# Fitting an antibody to the helices and loop of a VapC toxin

A surface that mixes greasy side chains, charges and exposed backbone poses a difficult chemical problem. A binder must cover the hydrocarbon while replacing the hydrogen bonds that polar groups lose when water is displaced. The target here is a VapC family toxin of a type II toxin-antitoxin system from Verrucomicrobiales, and the binder is an antibody Fv. All structures and binding outcomes below come from computation, not measurement.

Target sequence: MDYLLDTHTLLRALFEPTKLGKKTRKLIEDTLNSIHVSPISYWEISLKHGLGKLILPKTDPSEIPQACRDQGFTASPASADVLSTFHQLPVNADHRDPFKRLIIWQAIQNGHALVSRDRSMAFYIDHGLKLAK

Starting antibody: VH: DVKLVESGGGLVKLGGSLKLSCAASGFTFSKYHMSWVRQTPEKRLELVAVIYKDGDKIYYPDTVKGRFTISRDNAQNTLYLQMSSLKSEDTALYYCARDNGFPILAMDYWGQGTTLTVSS VL: DVVMTQTPLSLPVSLGDQASISCRSSQSVQDIDAIKYLHWYLQKPGQSPKLLIYKEALRFSGVPDRFSGSGSGTDFTLKISRVEAEDLGVYFCSQLYSDQETFGGGTKLEIK

Here is the predicted structure of the unmutated complex.
Amino acid sequence: MDYLLDTHTLLRALFEPTKLGKKTRKLIEDTLNSIHVSPISYWEISLKHGLGKLILPKTDPSEIPQACRDQGFTASPASADVLSTFHQLPVNADHRDPFKRLIIWQAIQNGHALVSRDRSMAFYIDHGLKLAK
Amino acid sequence: DVKLVESGGGLVKLGGSLKLSCAASGFTFSKYHMSWVRQTPEKRLELVAVIYKDGDKIYYPDTVKGRFTISRDNAQNTLYLQMSSLKSEDTALYYCARDNGFPILAMDYWGQGTTLTVSS
Amino acid sequence: DVVMTQTPLSLPVSLGDQASISCRSSQSVQDIDAIKYLHWYLQKPGQSPKLLIYKEALRFSGVPDRFSGSGSGTDFTLKISRVEAEDLGVYFCSQLYSDQETFGGGTKLEIK
Repeated sequence: MDYLLDTHTLLRALFEPTKLGKKTRKLIEDTLNSIHVSPISYWEISLKHGLGKLILPKTDPSEIPQACRDQGFTASPASADVLSTFHQLPVNADHRDPFKRLIIWQAIQNGHALVSRDRSMAFYIDHGLKLAK
Repeated sequence: DVKLVESGGGLVKLGGSLKLSCAASGFTFSKYHMSWVRQTPEKRLELVAVIYKDGDKIYYPDTVKGRFTISRDNAQNTLYLQMSSLKSEDTALYYCARDNGFPILAMDYWGQGTTLTVSS
Repeated sequence: DVVMTQTPLSLPVSLGDQASISCRSSQSVQDIDAIKYLHWYLQKPGQSPKLLIYKEALRFSGVPDRFSGSGSGTDFTLKISRVEAEDLGVYFCSQLYSDQETFGGGTKLEIK
């Protein structure tokens, strides 16, 4: 099964795996699953870190891609087609985070199930989003 | 297998300078952040400096900032601490520590330490 | 600035007893936008500190399963289920925030 992590779940999986729910941790640790990471998450982490809005413990954002590879996570590219068609994702008035919306769009276009704790994700099911159970 | 050996400690007068060295072996030095931690005569532990594996990011607490300089030579597997404007409160046993990166993110191996004594 | 307070300062035990050591941080360790860790180190007599527990509850390599760490927020506990002679020494907690690591004052575990 192909799963895409949102940025929050990625940070939990790398730095605070005990704060994942048991179900999510088992999903990520199951070797039959392919766990994908978006370049948008790397950009969000780097941007927020540089702005002082995300504090990482003795870790520079440039170290995150290798940490993901060491966990067996797969880099999932955001193609030009994904990026250039992002405007087709309907706007939810209660969910406007551009990083998360672009990750959602990537999941839809690539047929990946999104792993997220954000309850506003239900809106996007009607627009082709698959959610991890 | 991991070995960290500090050297260069000694007796120094107030306002003096001293350079500490730490020779590392038994691991790929260039893959690890490195730290200096000191233990005061009262046995308190205090972080002194951190240097990232590439040498491109450095942290000092305010107590030493502007007076101490951490550096590393990845070709020689050596960590350094240049200390200047020494104060009596700098008297301590100075440890070199391997600052493990992901997934541990803790100082997993410490040397035996080298003693700095600052006298009037 | 973070203050790490350890209690007790000294903990006399008999061999085989359970021991419990507390560490309190002046700042919460739980923040999604600022990932912080609490670590435990043991300094045996005449030795340098050694990593014991990292990230609140994970045992470092070679650490026996009689050691366990727990806690969240500001309050953390290290437990030793059955104290052995090699467990004697000074236990330090520390909080890692960004590149800054702040240590507690230590708890000396000693035989009655």

The prefixes H: and L: mark the antibody's heavy and light chains, and residues without a prefix belong to the target. Numbering is sequential along each chain. Each mutant is built on the working design, the best so far, and compared with it.

At the start, the target loop from I55 to D60 meets both chains. K58 forms salt bridges with H:D99 and L:E101, while L:D33 and L:I35 pair their backbones with that of I55. On the neighbouring helices, H:F102 rests against L14, A67 and Q71, and H:L105 and L:Y37 cover F15.

## The loop around I55 and K58

Binding under L:S98W + L:D99E, both in CDR-L3, is predicted to be severely impaired. L:S98 makes a backbone hydrogen bond with K58, which the tryptophan gives up as it leans on I55. Both CDR-L1 backbone bonds to I55 also disappear, and L:E99 finds no lasting contact. A bulky ring here may disturb the pairing of the backbones.

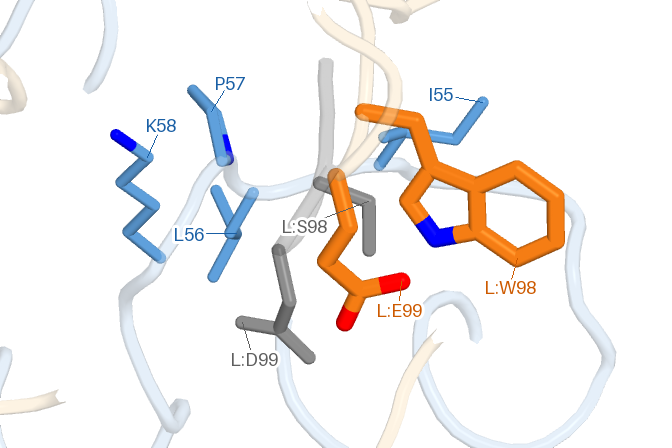
L:S98W + L:D99E near target I55, P57 and K58, with old side chains gray, new ones orange and target residues blue. These views use one predicted model apiece and draw its polar contacts as dashes; the description keeps to bonds found in a majority of the models.

In the H:A106W + L:K55M + L:Y97L variant, predicted recognition of the target is far poorer than in the working design. Originally H:A106 grazes K58, L:K55 grazes L14 and F15, and L:Y97 lies against I55. The mutant cannot be placed reliably on the target, so there are no new contacts to explain the loss.

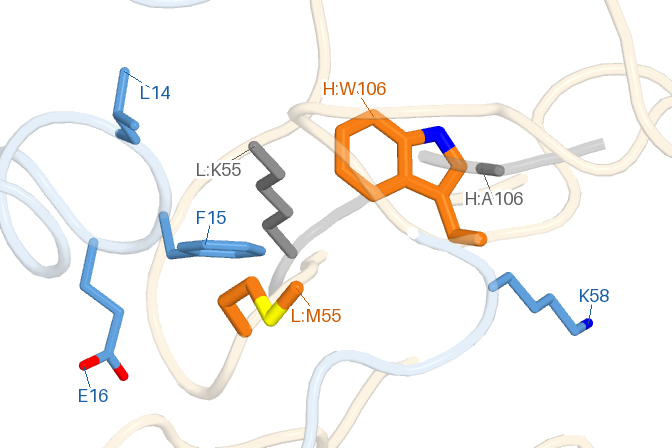
L:K55M and H:A106W beside target L14, F15, E16 and K58.

The modelled complex suggests that H:D99S + H:L105P + L:Y97I greatly loosens binding. Serine cannot supply the salt bridge to K58, proline gives up the leucine's packing on F15 and K58, and isoleucine fails to hold I55. Hydrogen bonds from H:H33 to E63 and from H:Y52 to the T59 backbone also go. A new backbone bond between L:D33 and K53 seems little compensation.

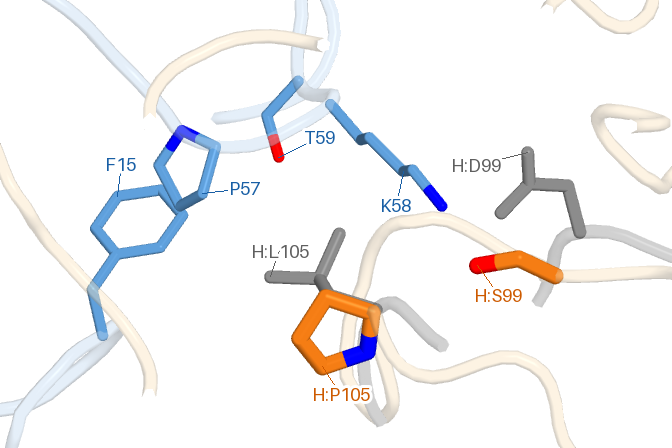
H:L105P and H:D99S with target F15, P57, K58 and T59.

L:I32F + L:Y37R + L:Y97I gives a much worse predicted binder. Arginine keeps the contact of L:Y37 with P57 but loses both its packing on F15 and its hydrogen bond to that residue's backbone. A charged group is plausibly a poor match for this nonpolar patch. L:I97 again misses I55, and L:32 has no stable target contact with either side chain.

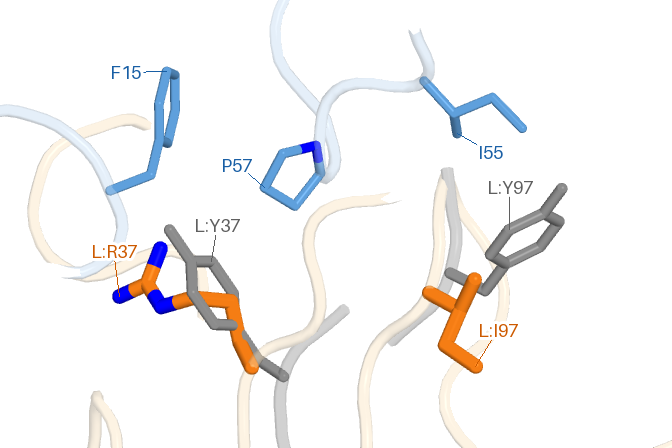
L:Y37R and L:Y97I near target F15, I55 and P57.

## The helical patch and the adjoining lysine

According to the model, H:H33L + H:F102L + L:Y97M likely diminishes binding. H:H33 hydrogen-bonds to E63 and the K58 backbone, whereas leucine can only pack against K58. H:L102 keeps L14 and A67 and trades Q71 for F15, while L:M97 lets go of I55. The lost polar bonds are a reasonable suspect, though the edits cannot be separated.

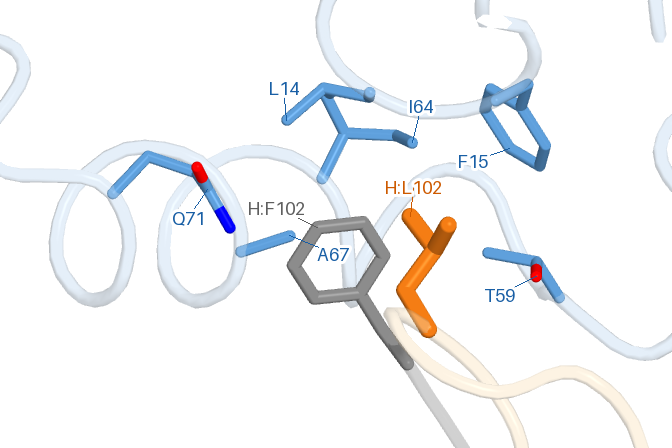
H:F102L among target L14, F15, A67 and Q71.

The H:D99L + H:L105P + L:Y37F variant is expected to bind far less tightly than the working design. These edits remove a carboxylate that pairs with K58, a leucine that covers F15 and K58, and a hydroxyl suited to bonding with the F15 backbone. No trustworthy bound arrangement emerges, so their separate costs are unknown.

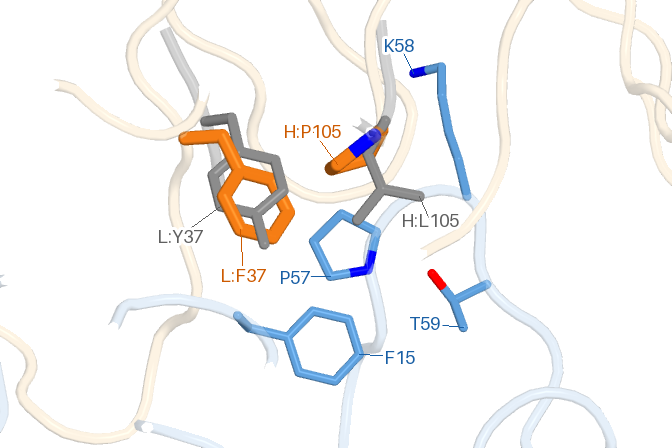
L:Y37F and H:L105P beside target F15, P57 and K58.

Predicted binding under H:D99N + H:F102L + L:D99S is impaired. Asparagine still packs on K58 but offers a neutral hydrogen bond in place of the salt bridge. H:L102 again shifts from Q71 to F15, and L:99 remains marginal. The salt bridge from H:K53 to E63 and the backbone bond from L:I35 to I55 are lost too.

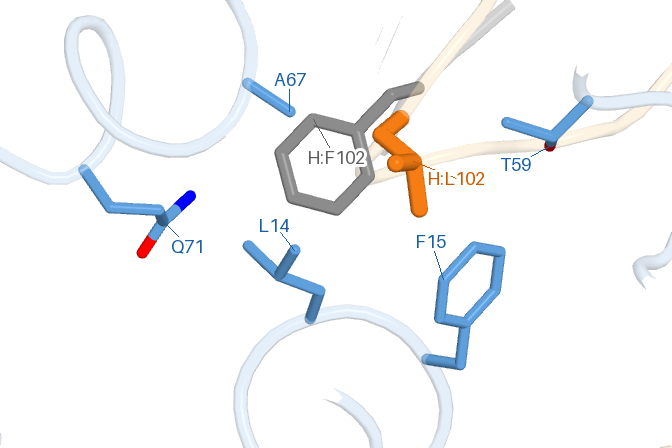
H:F102L with target L14, F15, T59, A67 and Q71.

In the H:D99M + H:F102L + L:V29A variant, computed recognition is much poorer than in the working design. Methionine lies against K58 with no polar bond to it, H:L102 behaves as before, and L:29 stays clear of the target. H:K53 again loses its salt bridge. The milder loss with asparagine at H:99 suggests that K58 prefers a polar partner, although the accompanying edits differ.

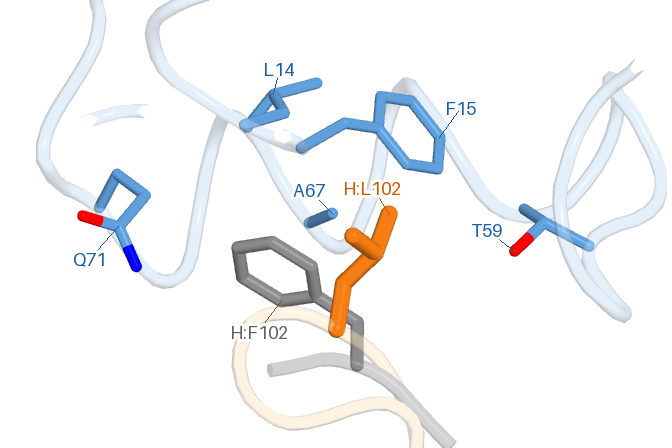
H:F102L against target L14, F15 and A67.

## The light chain loops and their neighbours

The modelled complex suggests that L:D33Y + L:K36V, both in CDR-L1, tightens binding. Aspartate contributes only its backbone bond to I55. Tyrosine keeps this, adds another to K53, packs on H8 and L54, and hydrogen-bonds to E16. A ring with a polar tip suits such mixed surroundings and is the likelier source of the gain, since L:36 makes no regular contact before or after. Although H:H33 loses its bond to E63, this mutant becomes the working design.

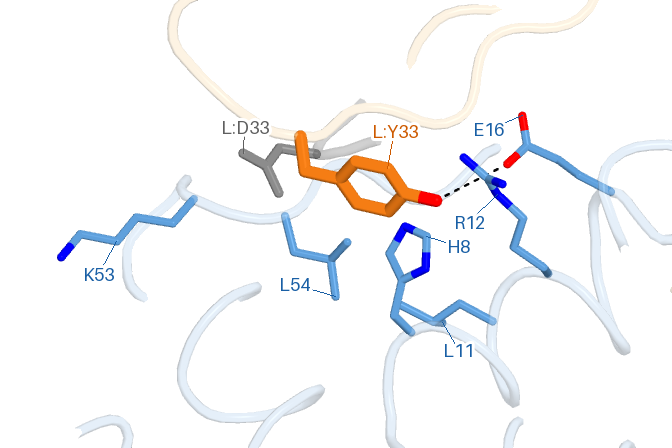
L:D33Y near target H8, E16, K53 and L54.

H:N100G + L:Y37L + L:S98G yields a better predicted binder. L:L37 preserves the packing on F15 and P57 without the tyrosine's hydrogen bond. L:G98 keeps the backbone bond to K58, which needs no side chain, and H:100 remains out of contact. H:H33 regains E63 and, along with H:V50, now packs on K58, while H:L105 withdraws from P57 and K58. Smaller residues may let the target loop settle differently. All three edits are carried forward.

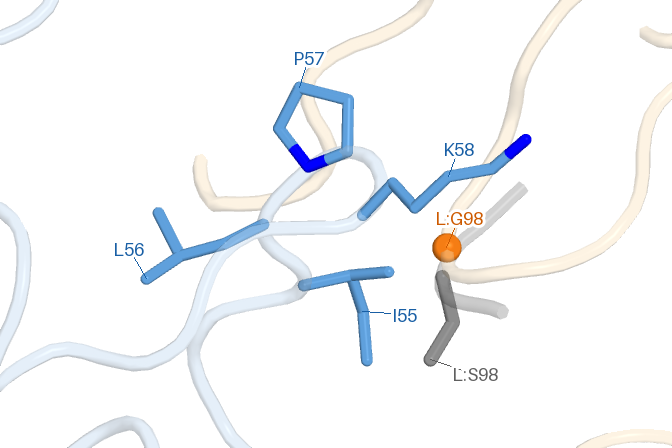
L:S98G beside target I55, L56, P57 and K58.

By the model's account, L:I35Y + L:D99E likely has little effect on binding. Tyrosine retains the isoleucine's contacts with L11, F15 and E16 and its backbone bond to I55, exchanging P57 for L54. L:E99, like the aspartate, only brushes K58. The trade appears even, and the working design stays as it is.

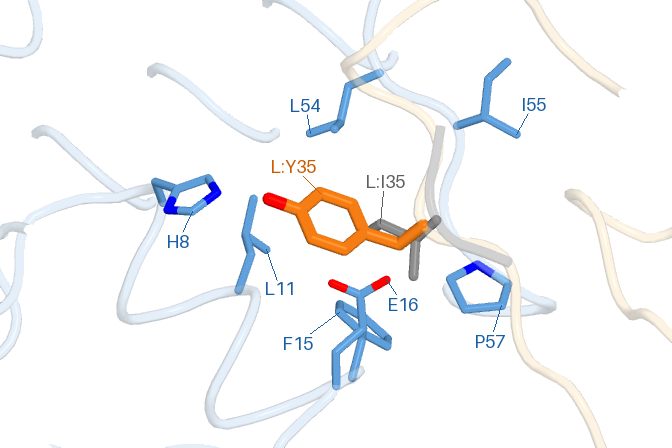
L:I35Y among target L11, F15, E16, L54, I55 and P57.

The H:V50Y + H:P103L variant is predicted to bind less tightly than the working design. H:Y50 touches K58 as valine does, but H:H33 and H:Y52 stop packing on that lysine, and H:Y52 also loses its packing on T59. The larger ring may crowd its neighbours. Leucine at H:103 makes fuller contact with Q71 than proline, evidently without rescuing the mutant.

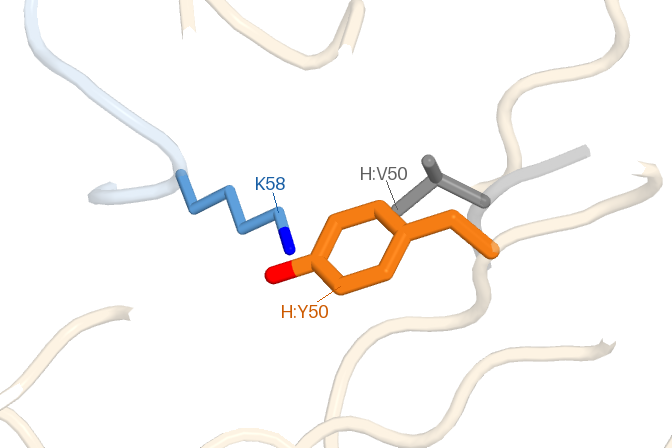
H:V50Y next to target K58.

Binding under H:F102R + L:I35W + L:G98Q is expected to be badly impaired. Arginine gains a salt bridge to E63 but abandons L14 and F15, which the phenylalanine covers in the working design. L:W35 extends to H8 and R12, and L:Q98 adds packing on I55 while keeping the K58 backbone bond. Extra contacts need not mean a better fit, and uncovering the hydrophobic patch may cost more than they return.

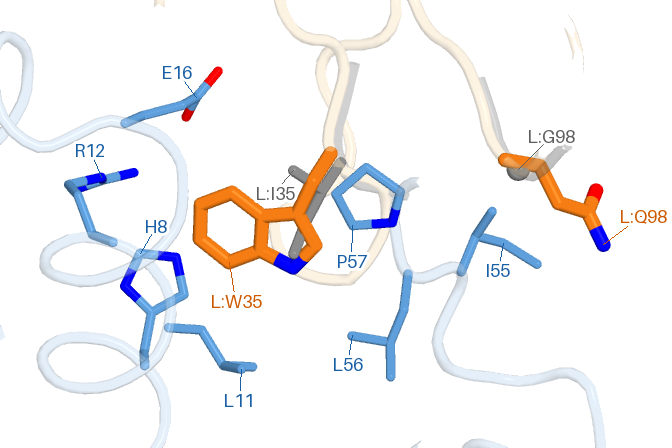
L:I35W and L:G98Q near target H8, L11, R12, E16 and I55.

In the L:Y33L + L:L58I + L:G98R variant, predicted recognition is poorer than in the working design. Leucine at L:33 loses the tyrosine's packing on L54 and its backbone bond to I55. L:I58 gives up T18 and merely skims P17. L:R98 keeps the K58 backbone bond and presses on I55, as tryptophan and glutamine do at this position. All three large residues occur in weaker mutants, hinting that space here is limited.

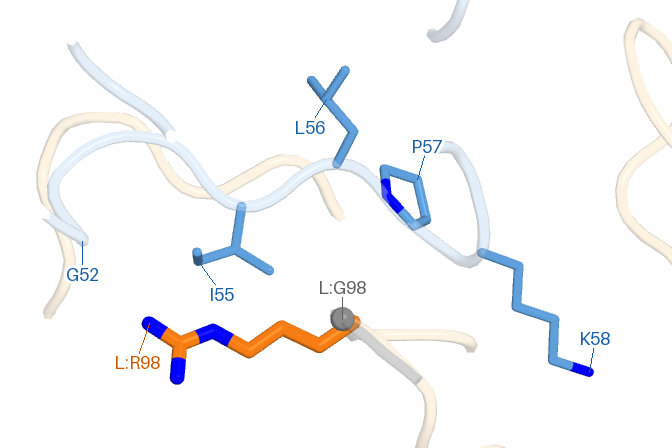
L:G98R beside target G52, I55, P57 and K58.

## CDR-H3 and the surface around F15

The modelled complex suggests that H:L105I + H:M107T + L:L96D loosens binding. H:I105 still covers F15, and H:T107 loses only a faint contact with K58. L:D96 forms a salt bridge to K58 but sacrifices the leucine's packing on P57 and K58. With two acidic partners already near the lysine, a third may be worth less than nonpolar cover.

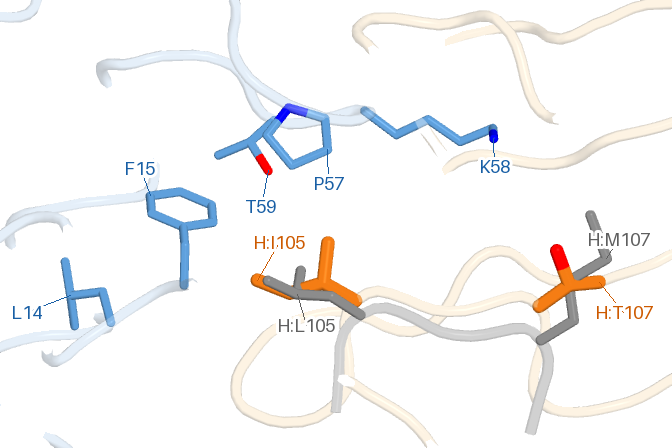
H:L105I and H:M107T with target L14, F15, P57 and K58.

H:F102I + H:L105N + L:I32P makes a better predicted binder. Isoleucine keeps the hydrophobic contacts with L14, F15 and A67 while releasing T59. Asparagine packs on F15 as leucine does, and L:32 has no persistent contact either way. Elsewhere, L:Y33 loses L54, L:L37 loses F15 and L:K55 loses P17, so the contacts do not explain the gain. Proline might stiffen CDR-L1, but no mutant tests it alone. These edits are kept.

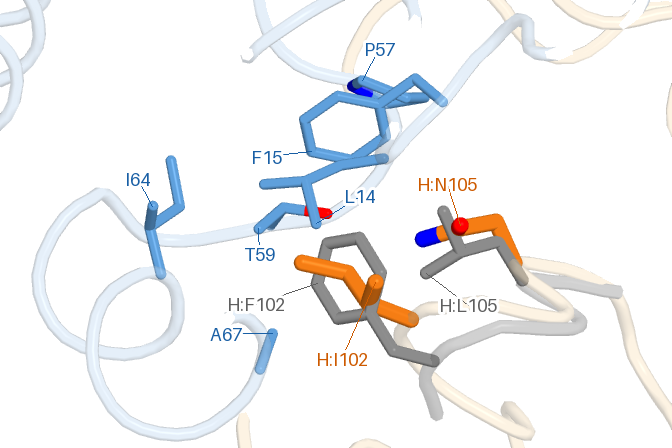
H:F102I and H:L105N near target L14, F15, P57 and A67.

## What the target asks of a binder

This last mutant is the best design overall, with a confidently modelled interface and far better predicted binding than the start. It carries H:N100G + H:F102I + H:L105N + L:I32P + L:D33Y + L:K36V + L:Y37L + L:S98G.

Final antibody: VH: DVKLVESGGGLVKLGGSLKLSCAASGFTFSKYHMSWVRQTPEKRLELVAVIYKDGDKIYYPDTVKGRFTISRDNAQNTLYLQMSSLKSEDTALYYCARDGGIPINAMDYWGQGTTLTVSS VL: DVVMTQTPLSLPVSLGDQASISCRSSQSVQDPYAIVLLHWYLQKPGQSPKLLIYKEALRFSGVPDRFSGSGSGTDFTLKISRVEAEDLGVYFCSQLYGDQETFGGGTKLEIK

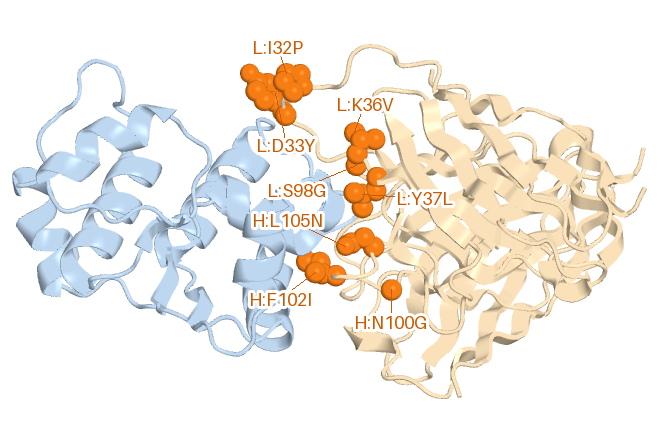
The whole final complex, with the target pale blue, the binder pale orange and side chains that differ from the start as orange spheres.

Because the edits come in groups, the preferences at single positions are inferences. The predictions favor enclosing K58 with both polar and nonpolar partners. In the final model L:E101 supplies the salt bridge and H:S35 a hydrogen bond, while L:L96, a compact H:V50, H:H33, H:Y52 and H:D99 pack around it. Every mutant that replaces H:D99 fares worse, although its own salt bridge is absent from the final model. H:H33 and H:Y52 also provide hydrogen bonds to E63 and the T59 backbone.

Along the target loop, the predictions favor backbone pairing, with a tyrosine at L:33 and isoleucine or tyrosine at L:35 bonding to I55, and glycine at L:98 bonding to K58. Tyrosine is also the safest choice at L:97, since no mutant replacing it holds up.

The surface formed by L14, F15, P57 and A67 appears to want mostly hydrophobic cover, supplied by isoleucine at H:102 and leucine at L:37, with asparagine accepted at H:105. Shape may matter as well, since leucine at H:102 appears only in weaker mutants. The changes to avoid, on these predictions, are charged residues at H:102, L:37 or L:96, proline at H:105, bulk at H:50 or L:98, and any edit that strips K58 of its polar partners.